# Nanobody edits against 3-hydroxyacyl-ACP dehydratase

The target is 3-hydroxyacyl-ACP dehydratase from unclassified Lentisphaerota.

Target sequence: MSDSFLRNALRQRLRAIAIADDRRSGSLSITFDRAFPGFDGHFAEQSIVPGLCFIQLAVILAEEIRSQPTRLAEIIRLKSLKPIQPEESVNLALTRRNGRWQAVTTTPAGETVCQLLFTVKDA

Starting nanobody, numbered sequentially: EVQLVESGGGLVQAGGSLRLSCAASGSISSAFIVGWYRQAPGKQRVVVASITSNGYTYYSNSVKGRFTISRDNAKNTVYLQMNSLKPEDTAVYYCWLRYFGLKKYWGQGTQVTVSS

A model of the two together, with the target as the first chain:
Amino acid sequence: MSDSFLRNALRQRLRAIAIADDRRSGSLSITFDRAFPGFDGHFAEQSIVPGLCFIQLAVILAEEIRSQPTRLAEIIRLKSLKPIQPEESVNLALTRRNGRWQAVTTTPAGETVCQLLFTVKDA
Amino acid sequence: EVQLVESGGGLVQAGGSLRLSCAASGSISSAFIVGWYRQAPGKQRVVVASITSNGYTYYSNSVKGRFTISRDNAKNTVYLQMNSLKPEDTAVYYCWLRYFGLKKYWGQGTQVTVSS
Repeated sequence: MSDSFLRNALRQRLRAIAIADDRRSGSLSITFDRAFPGFDGHFAEQSIVPGLCFIQLAVILAEEIRSQPTRLAEIIRLKSLKPIQPEESVNLALTRRNGRWQAVTTTPAGETVCQLLFTVKDA
Repeated sequence: EVQLVESGGGLVQAGGSLRLSCAASGSISSAFIVGWYRQAPGKQRVVVASITSNGYTYYSNSVKGRFTISRDNAKNTVYLQMNSLKPEDTAVYYCWLRYFGLKKYWGQGTQVTVSS
């Protein structure tokens, strides 16, 4: 249940979410306050948001776009470009193309934090 | 190719106000995020404010409470209302946007000069 616990912690921290009318794209915004449980454990001394958080956020948004229970099927590519520290915010953009989902996580300044290409399946 | 054109810059006394506008050749309502950077002489471009398609706004600490970003989708325009201006706000202000891809588009910039 640690994935379920993390997923709930992420949902509680969403600042905004939007889905395009054609339901092929969407975005969300989130702030990682110091109480975010993803900073606990062996990552505490580094104080950065684990990369799996951006994967979970992308799946959460894909679930909202699909309007049905959704889980990760395959990570095709993941690039981490910029670490995110406590009290920082990110925006995530998600698009659906050719049976795949592309997520780009950015800072509020629009700098790329993470790029993810993945597939999903029914949960 | 998306073109962005800023306007509304100029010279203003400290404590004064200016409103910057950014017109886009592409749809602003379809953009994932739009915003403003500024660049003071000899400094890096830094974020001033941004607004996402989901309505989430961000302000740098140096401008919170003084600046307001907004958009008018019908006019395809983004605004930056700058109140209580300080000499340290002197910079070239750039409009920028991203769609749901990797490319970031920039305007040419508009000069704002705040005299003491």

All structures and binding changes here are computed predictions, not lab measurements.

## 1. Phenylalanine 100 to tryptophan

Changing phenylalanine 100 to tryptophan in the binder's CDR3 is predicted to diminish binding sharply against the starting design, which remains the reference. Phe100 lies across target strand residues Ser25, Gly26, Ser27, Ala93 and Thr95. The mutant cannot be placed reliably, perhaps because the double ring is too large for this patch.

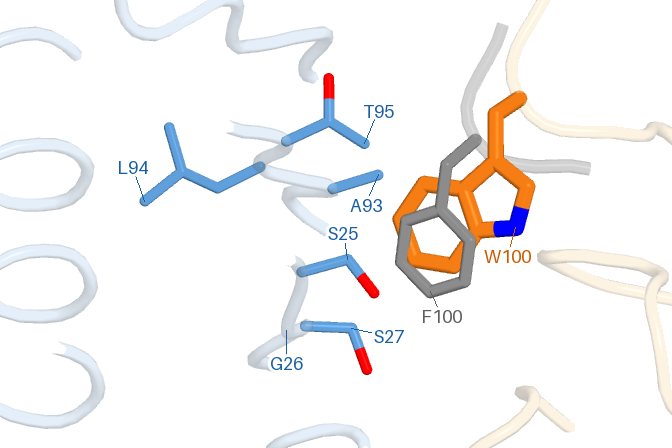
Phenylalanine 100 to tryptophan near target Gly26 and Ala93, with the old side chain gray, the new one orange and target residues blue. Dashes in these pictures mark polar contacts in a single prediction; some don't hold up in repeat predictions, and the text doesn't count them.

## 2. Tyrosine 58 to valine

With CDR2 tyrosine 58 changed to valine, predicted affinity is far lower. Tyr58 rests against target Pro108, a favorable pairing of rings that valine is probably too short to replace. No dependable binding arrangement emerges.

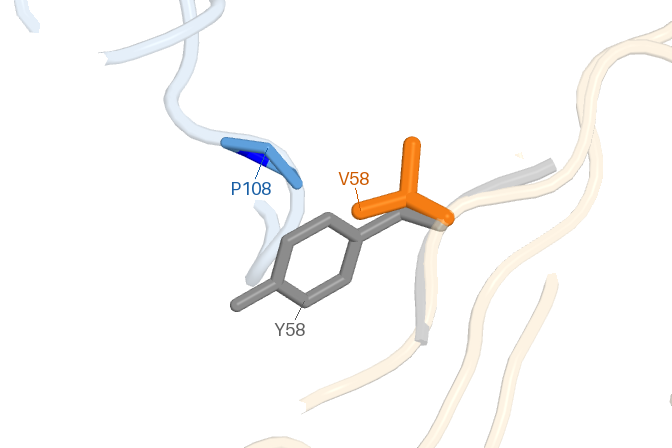
Tyrosine 58 to valine beside target Pro108, with the mutant overlaid on the reference pose.

## 3. Arginine 98 to lysine

Editing CDR3 arginine 98 to lysine brings a large predicted loss. Arg98 hydrogen-bonds to the target's Thr112 and Gly110 backbone, whereas the mutant's placement is uncertain. Lysine keeps the charge, so arginine's reach and forked hydrogen-bonding tip may be what matters.

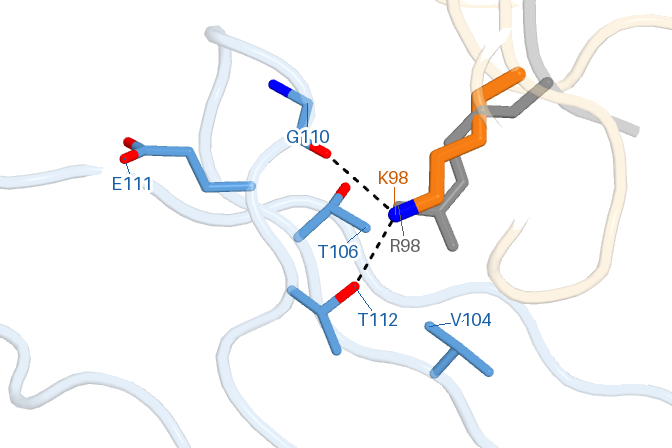
Arginine 98 to lysine near target Gly110 and Thr112.

## 4. Leucine 102 to valine

Computed binding goes down when CDR3 leucine 102 changes to valine. Leu102 touches target Val104 and Gln115. The mutant gives no trustworthy complex, so its contacts cannot explain the loss.

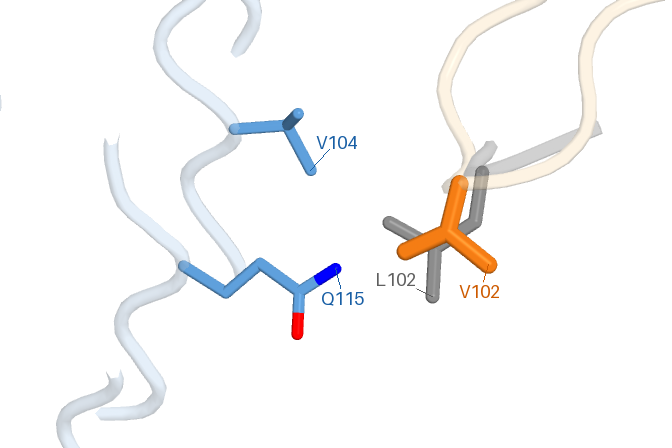
Leucine 102 to valine beside target Val104 and Gln115.

## 5. Isoleucine 33 to methionine

Isoleucine 33 to methionine, in CDR1, is predicted to boost binding. Ile33 only grazes target Asn91 and Pro108, while Met33 settles against the target loop at Pro108 and Gly110. A longer, flexible chain apparently reaches this surface better. The mutant becomes the reference.

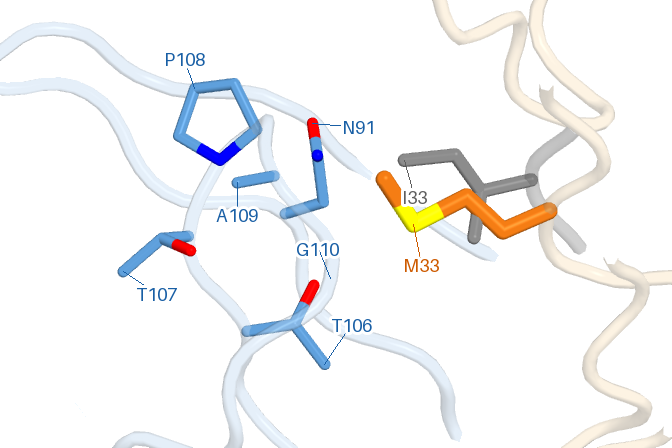
Isoleucine 33 to methionine near target Asn91, Pro108 and Gly110.

## 6. Threonine 52 to valine

A large predicted gain follows from changing CDR2 threonine 52 to valine, and the edit is carried forward. Both residues sit against target Asn91, so contacts alone do not explain it. Valine swaps a hydroxyl for a methyl, possibly avoiding the cost of burying a polar group that makes no hydrogen bond to the target.

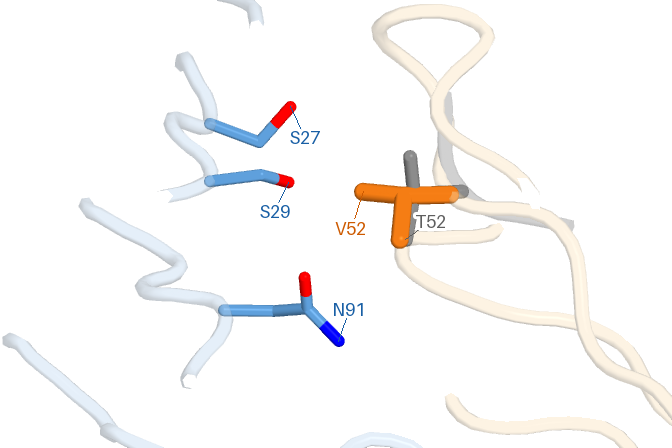
Threonine 52 to valine near target Ser27, Ser29 and Asn91.

## 7. Alanine 31 to valine

Alanine 31 to valine, in CDR1, leaves predicted affinity about the same and is not kept. Neither residue touches the target consistently, although binder Phe100 picks up a contact with target Ser27.

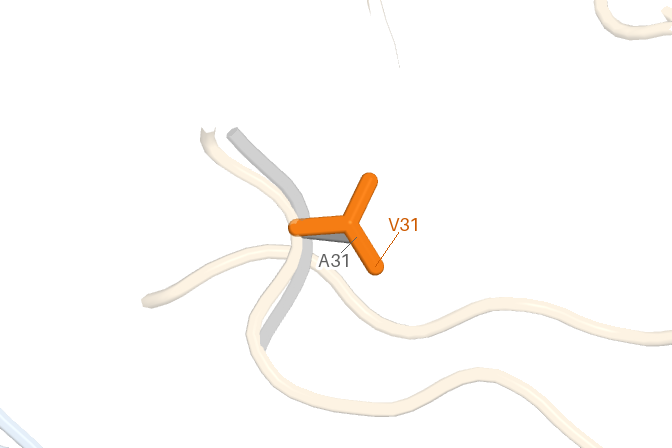
Alanine 31 to valine, with no target residue close enough to draw.

## 8. Tyrosine 56 to phenylalanine

Computed binding holds roughly steady when CDR2 tyrosine 56 changes to phenylalanine. Both rings lie against target Arg15 and Ser29, and phenylalanine also meets Ser89. The hydroxyl seems dispensable, and the reference stands.

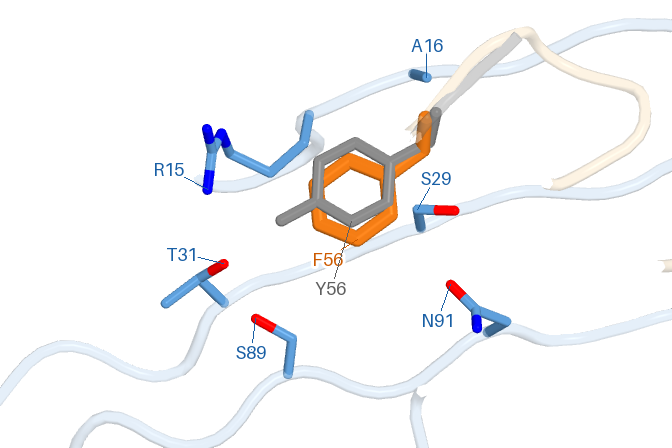
Tyrosine 56 to phenylalanine near target Arg15, Ser29 and Ser89.

## 9. Valine 52 to alanine

Trimming valine 52 to alanine gives a mutant that is inferior by the score. Val52 fits against target Asn91, but Ala52 merely brushes it and Ser29, and binder Phe100 loses target Gly26. This position appears to need some bulk as well as nonpolar character.

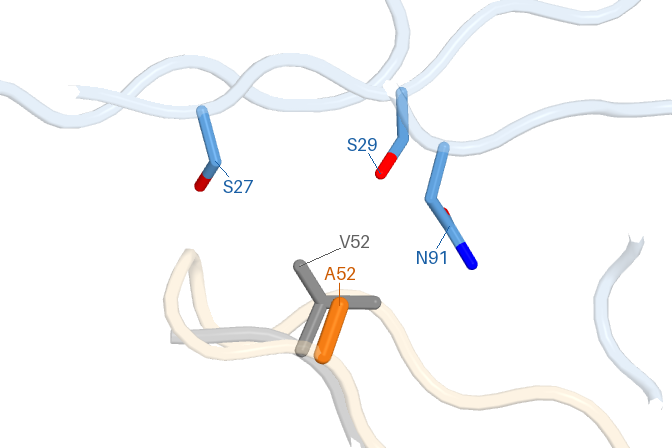
Valine 52 to alanine near target Ser29 and Asn91.

## 10. Phenylalanine 32 to leucine

Predicted affinity is lower with CDR1 phenylalanine 32 changed to leucine. The ring spans target Ser27, Asn91, Leu92 and Ala93, of which leucine keeps only Ala93. Binder Phe100 gains contacts, but Met33, Tyr37 and Asn54 lose some. A flat ring probably covers these strands better.

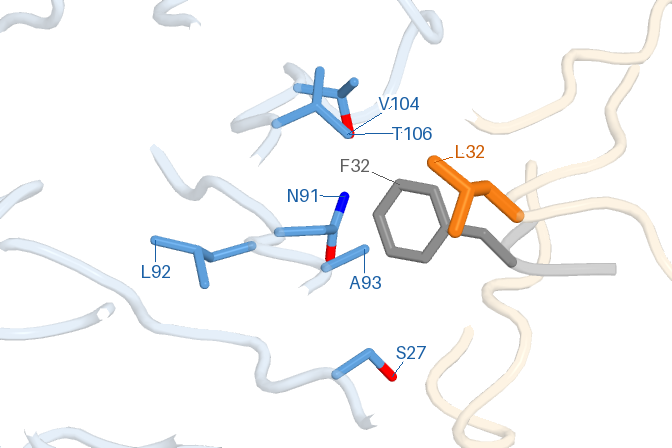
Phenylalanine 32 to leucine near target Ser27, Asn91 and Ala93.

## 11. Tyrosine 56 to valine

Computed binding goes up on changing tyrosine 56 to valine, making this the new reference. Val56 keeps the contacts with target Arg15 and Ser29, while binder Met33 loses target Asn91. No added contact accounts for the gain, though a compact side chain may fit more easily than either ring.

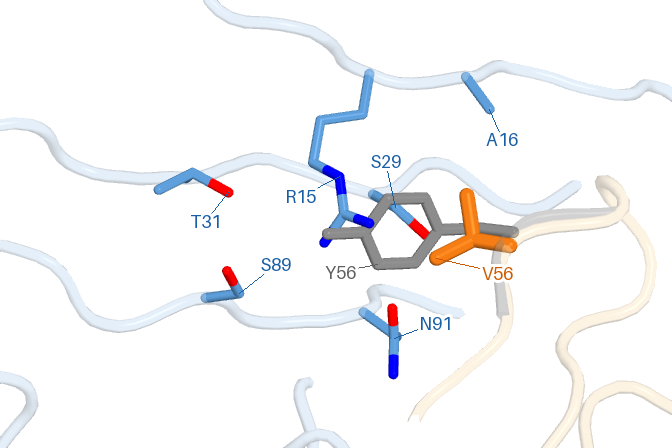
Tyrosine 56 to valine near target Arg15 and Ser29.

## 12. Tyrosine 58 to arginine

Tyrosine 58 to arginine is predicted to diminish binding greatly. Arg58 retains the contact with target Pro108 and adds hydrogen bonds to target Thr31 and Ser89. However, it brings positive charge near target Arg15, which also loses contact with binder Val56. Repulsion plausibly outweighs the new bonds.

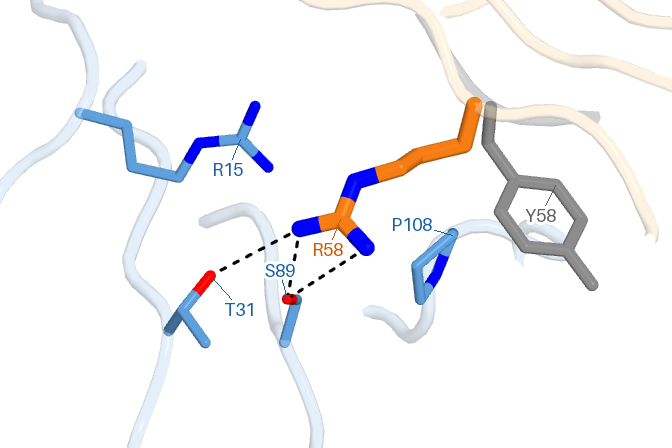
Tyrosine 58 to arginine among target Arg15, Thr31, Ser89 and Pro108.

## 13. Phenylalanine 32 to tryptophan

Enlarging phenylalanine 32 to tryptophan produces a large predicted loss. Trp32 keeps the old contacts and extends to target Val104 and Thr106. Meanwhile, binder Met33 and Val52 lose target Gly110 and Asn91 respectively, and binder Ser53 loses its hydrogen bond to target Ser27. The bigger ring seems to unseat its neighbors.

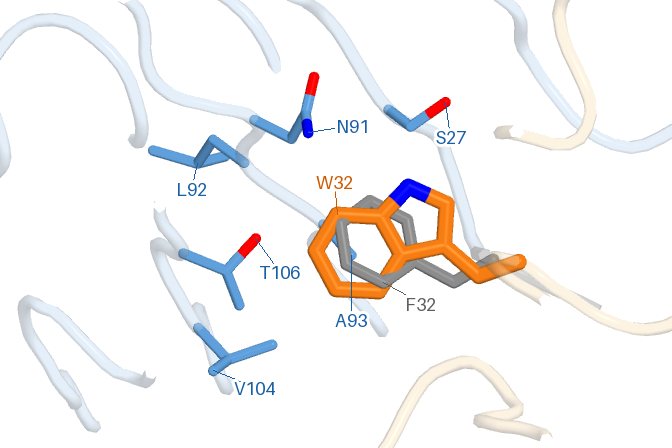
Phenylalanine 32 to tryptophan near target Asn91, Val104 and Thr106.

## 14. Leucine 102 to glutamine

Leucine 102 to glutamine is about level by the score and is not adopted. The leucine touches target Gln102, Val104 and Gln115, whereas its replacement makes no lasting contact. New contacts from binder Phe32, Met33 and Phe100 may compensate.

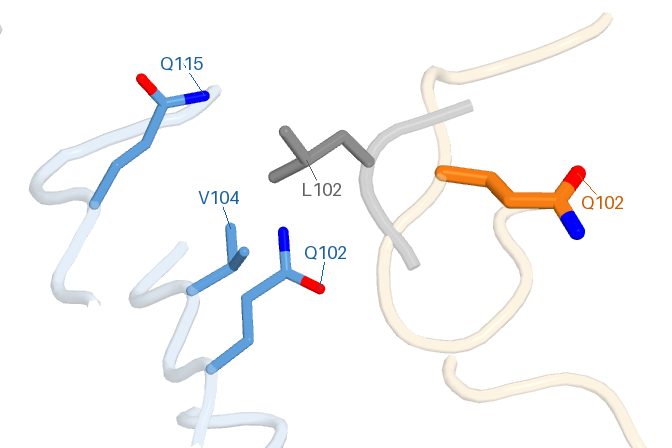
Binder leucine 102 to glutamine near target Gln102, Val104 and Gln115.

## 15. Phenylalanine 100 to tyrosine

Changing phenylalanine 100 to tyrosine makes little difference to predicted affinity, so Phe100 stays. Both rings cover target Ser25, Gly26 and Ala93, and tyrosine adds Thr95. The site seems to accommodate a hydroxyl more readily than tryptophan's extra ring.

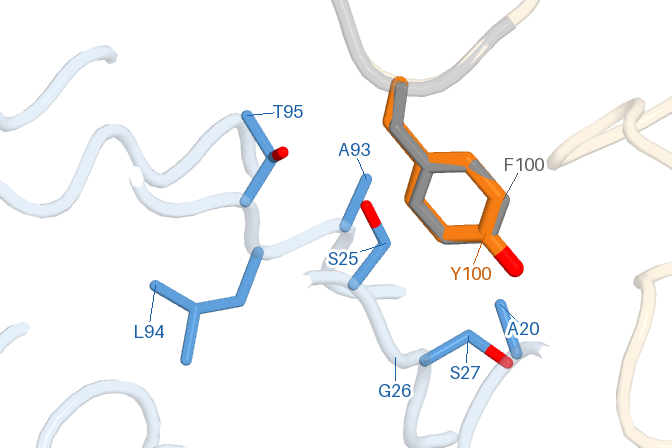
Phenylalanine 100 to tyrosine near target Ser25, Gly26, Ala93 and Thr95.

## 16. Methionine 33 to tyrosine

Computed binding goes down steeply with methionine 33 changed to tyrosine. Tyr33 hydrogen-bonds to the target's Asn91, Thr106 and Thr107 backbone, but gives up methionine's contact with Pro108. Binder Val56 and Trp96 also lose target Arg15 and Gly110 respectively, suggesting that the rigid ring disturbs the surrounding fit.

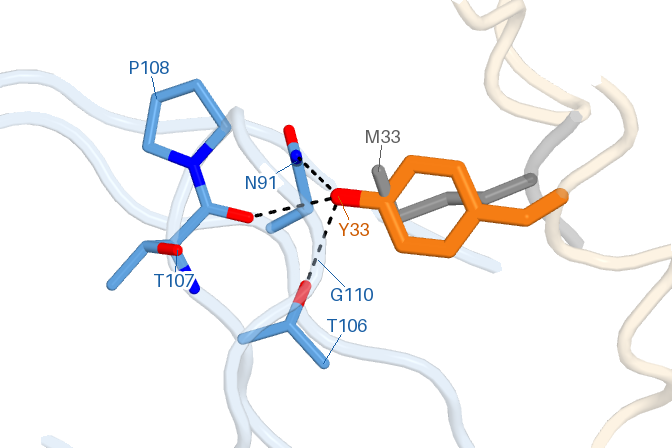
Methionine 33 to tyrosine near target Asn91, Thr106, Thr107 and Pro108.

## 17. Asparagine 54 to tyrosine

Asparagine 54 to tyrosine, in CDR2, is far inferior by the score. Asn54 touches target Ala16 and Ile17 and hydrogen-bonds to Ser27 and Ser29. Tyr54 bonds instead to the target's Asn91 and Leu28 backbone, while binder Val52 and Val56 lose their contacts. The ring likely crowds a site suited to a small amide.

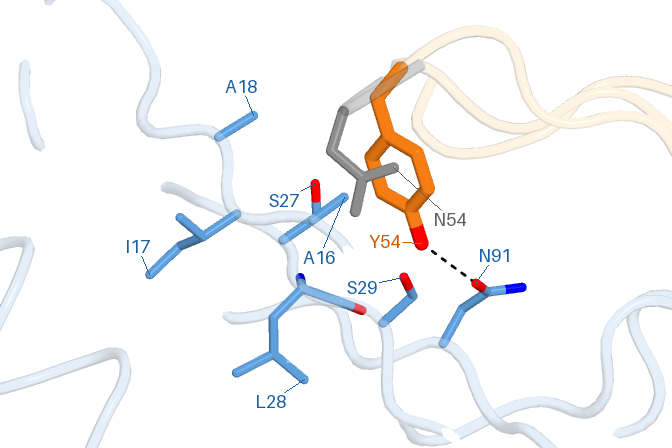
Asparagine 54 to tyrosine near target Ser27, Leu28, Ser29 and Asn91.

## 18. Phenylalanine 32 to isoleucine

Predicted affinity is lower after editing phenylalanine 32 to isoleucine. Ile32 meets target Ala93 and Val104 but leaves Ser27, Asn91 and Leu92, and contacts elsewhere are both gained and lost. As with leucine, a branched chain seems a poor substitute for the ring's broad face.

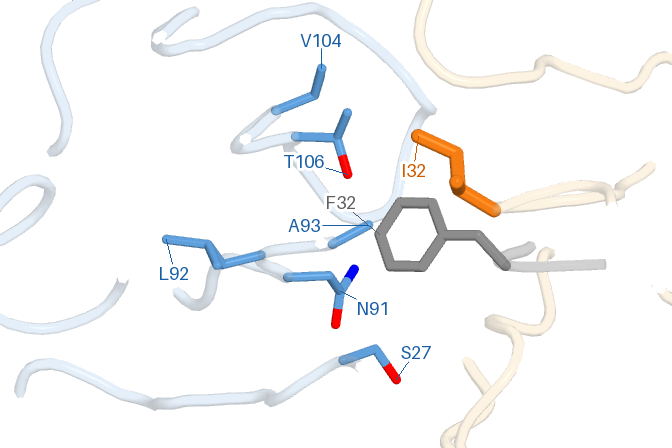
Phenylalanine 32 to isoleucine near target Asn91, Ala93 and Val104.

## What the predictions favor

The best design combines isoleucine 33 to methionine, threonine 52 to valine and tyrosine 56 to valine. Its modelled interface is confident, and its predicted affinity is far higher than the starting design's.

Final sequence: EVQLVESGGGLVQAGGSLRLSCAASGSISSAFMVGWYRQAPGKQRVVVASIVSNGVTYYSNSVKGRFTISRDNAKNTVYLQMNSLKPEDTAVYYCWLRYFGLKKYWGQGTQVTVSS

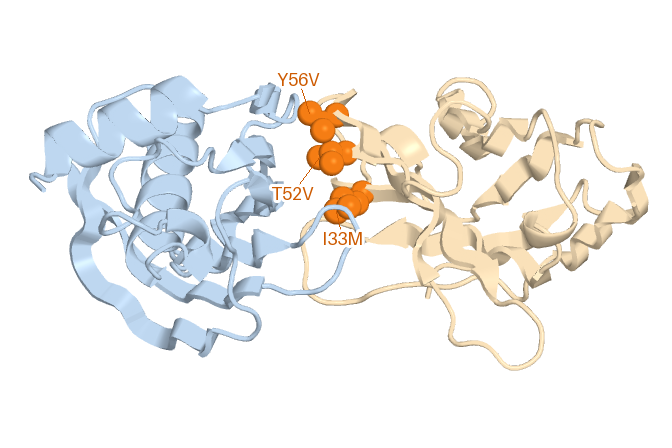
The final complex, with the target pale blue, the binder pale orange and the edited Met33, Val52 and Val56 as orange spheres.

Against the target's strands, the predictions favor phenylalanine at binder position 32, phenylalanine or tyrosine at 100, and compact, nonpolar valines at 52 and 56. The binder's small polar Ser53 and Asn54 supply hydrogen bonds to the target's serines.

Along the target loop from Pro108 to Thr112, they favor the binder's flexible Met33, aromatic Tyr58 and hydrogen-bonding Arg98. Binder Tyr37, Val47, Ser50 and Trp96 also meet this loop but are untested.

The predictions argue against tryptophan at binder positions 32 and 100, tyrosine at 33 and 54, and positive charge near target Arg15. They also disfavor smaller side chains at binder positions 32, 52, 58 and 98, and valine at 102, although glutamine is tolerated there. Preserving the fit of neighboring residues appears to matter more than adding contacts or hydrogen bonds.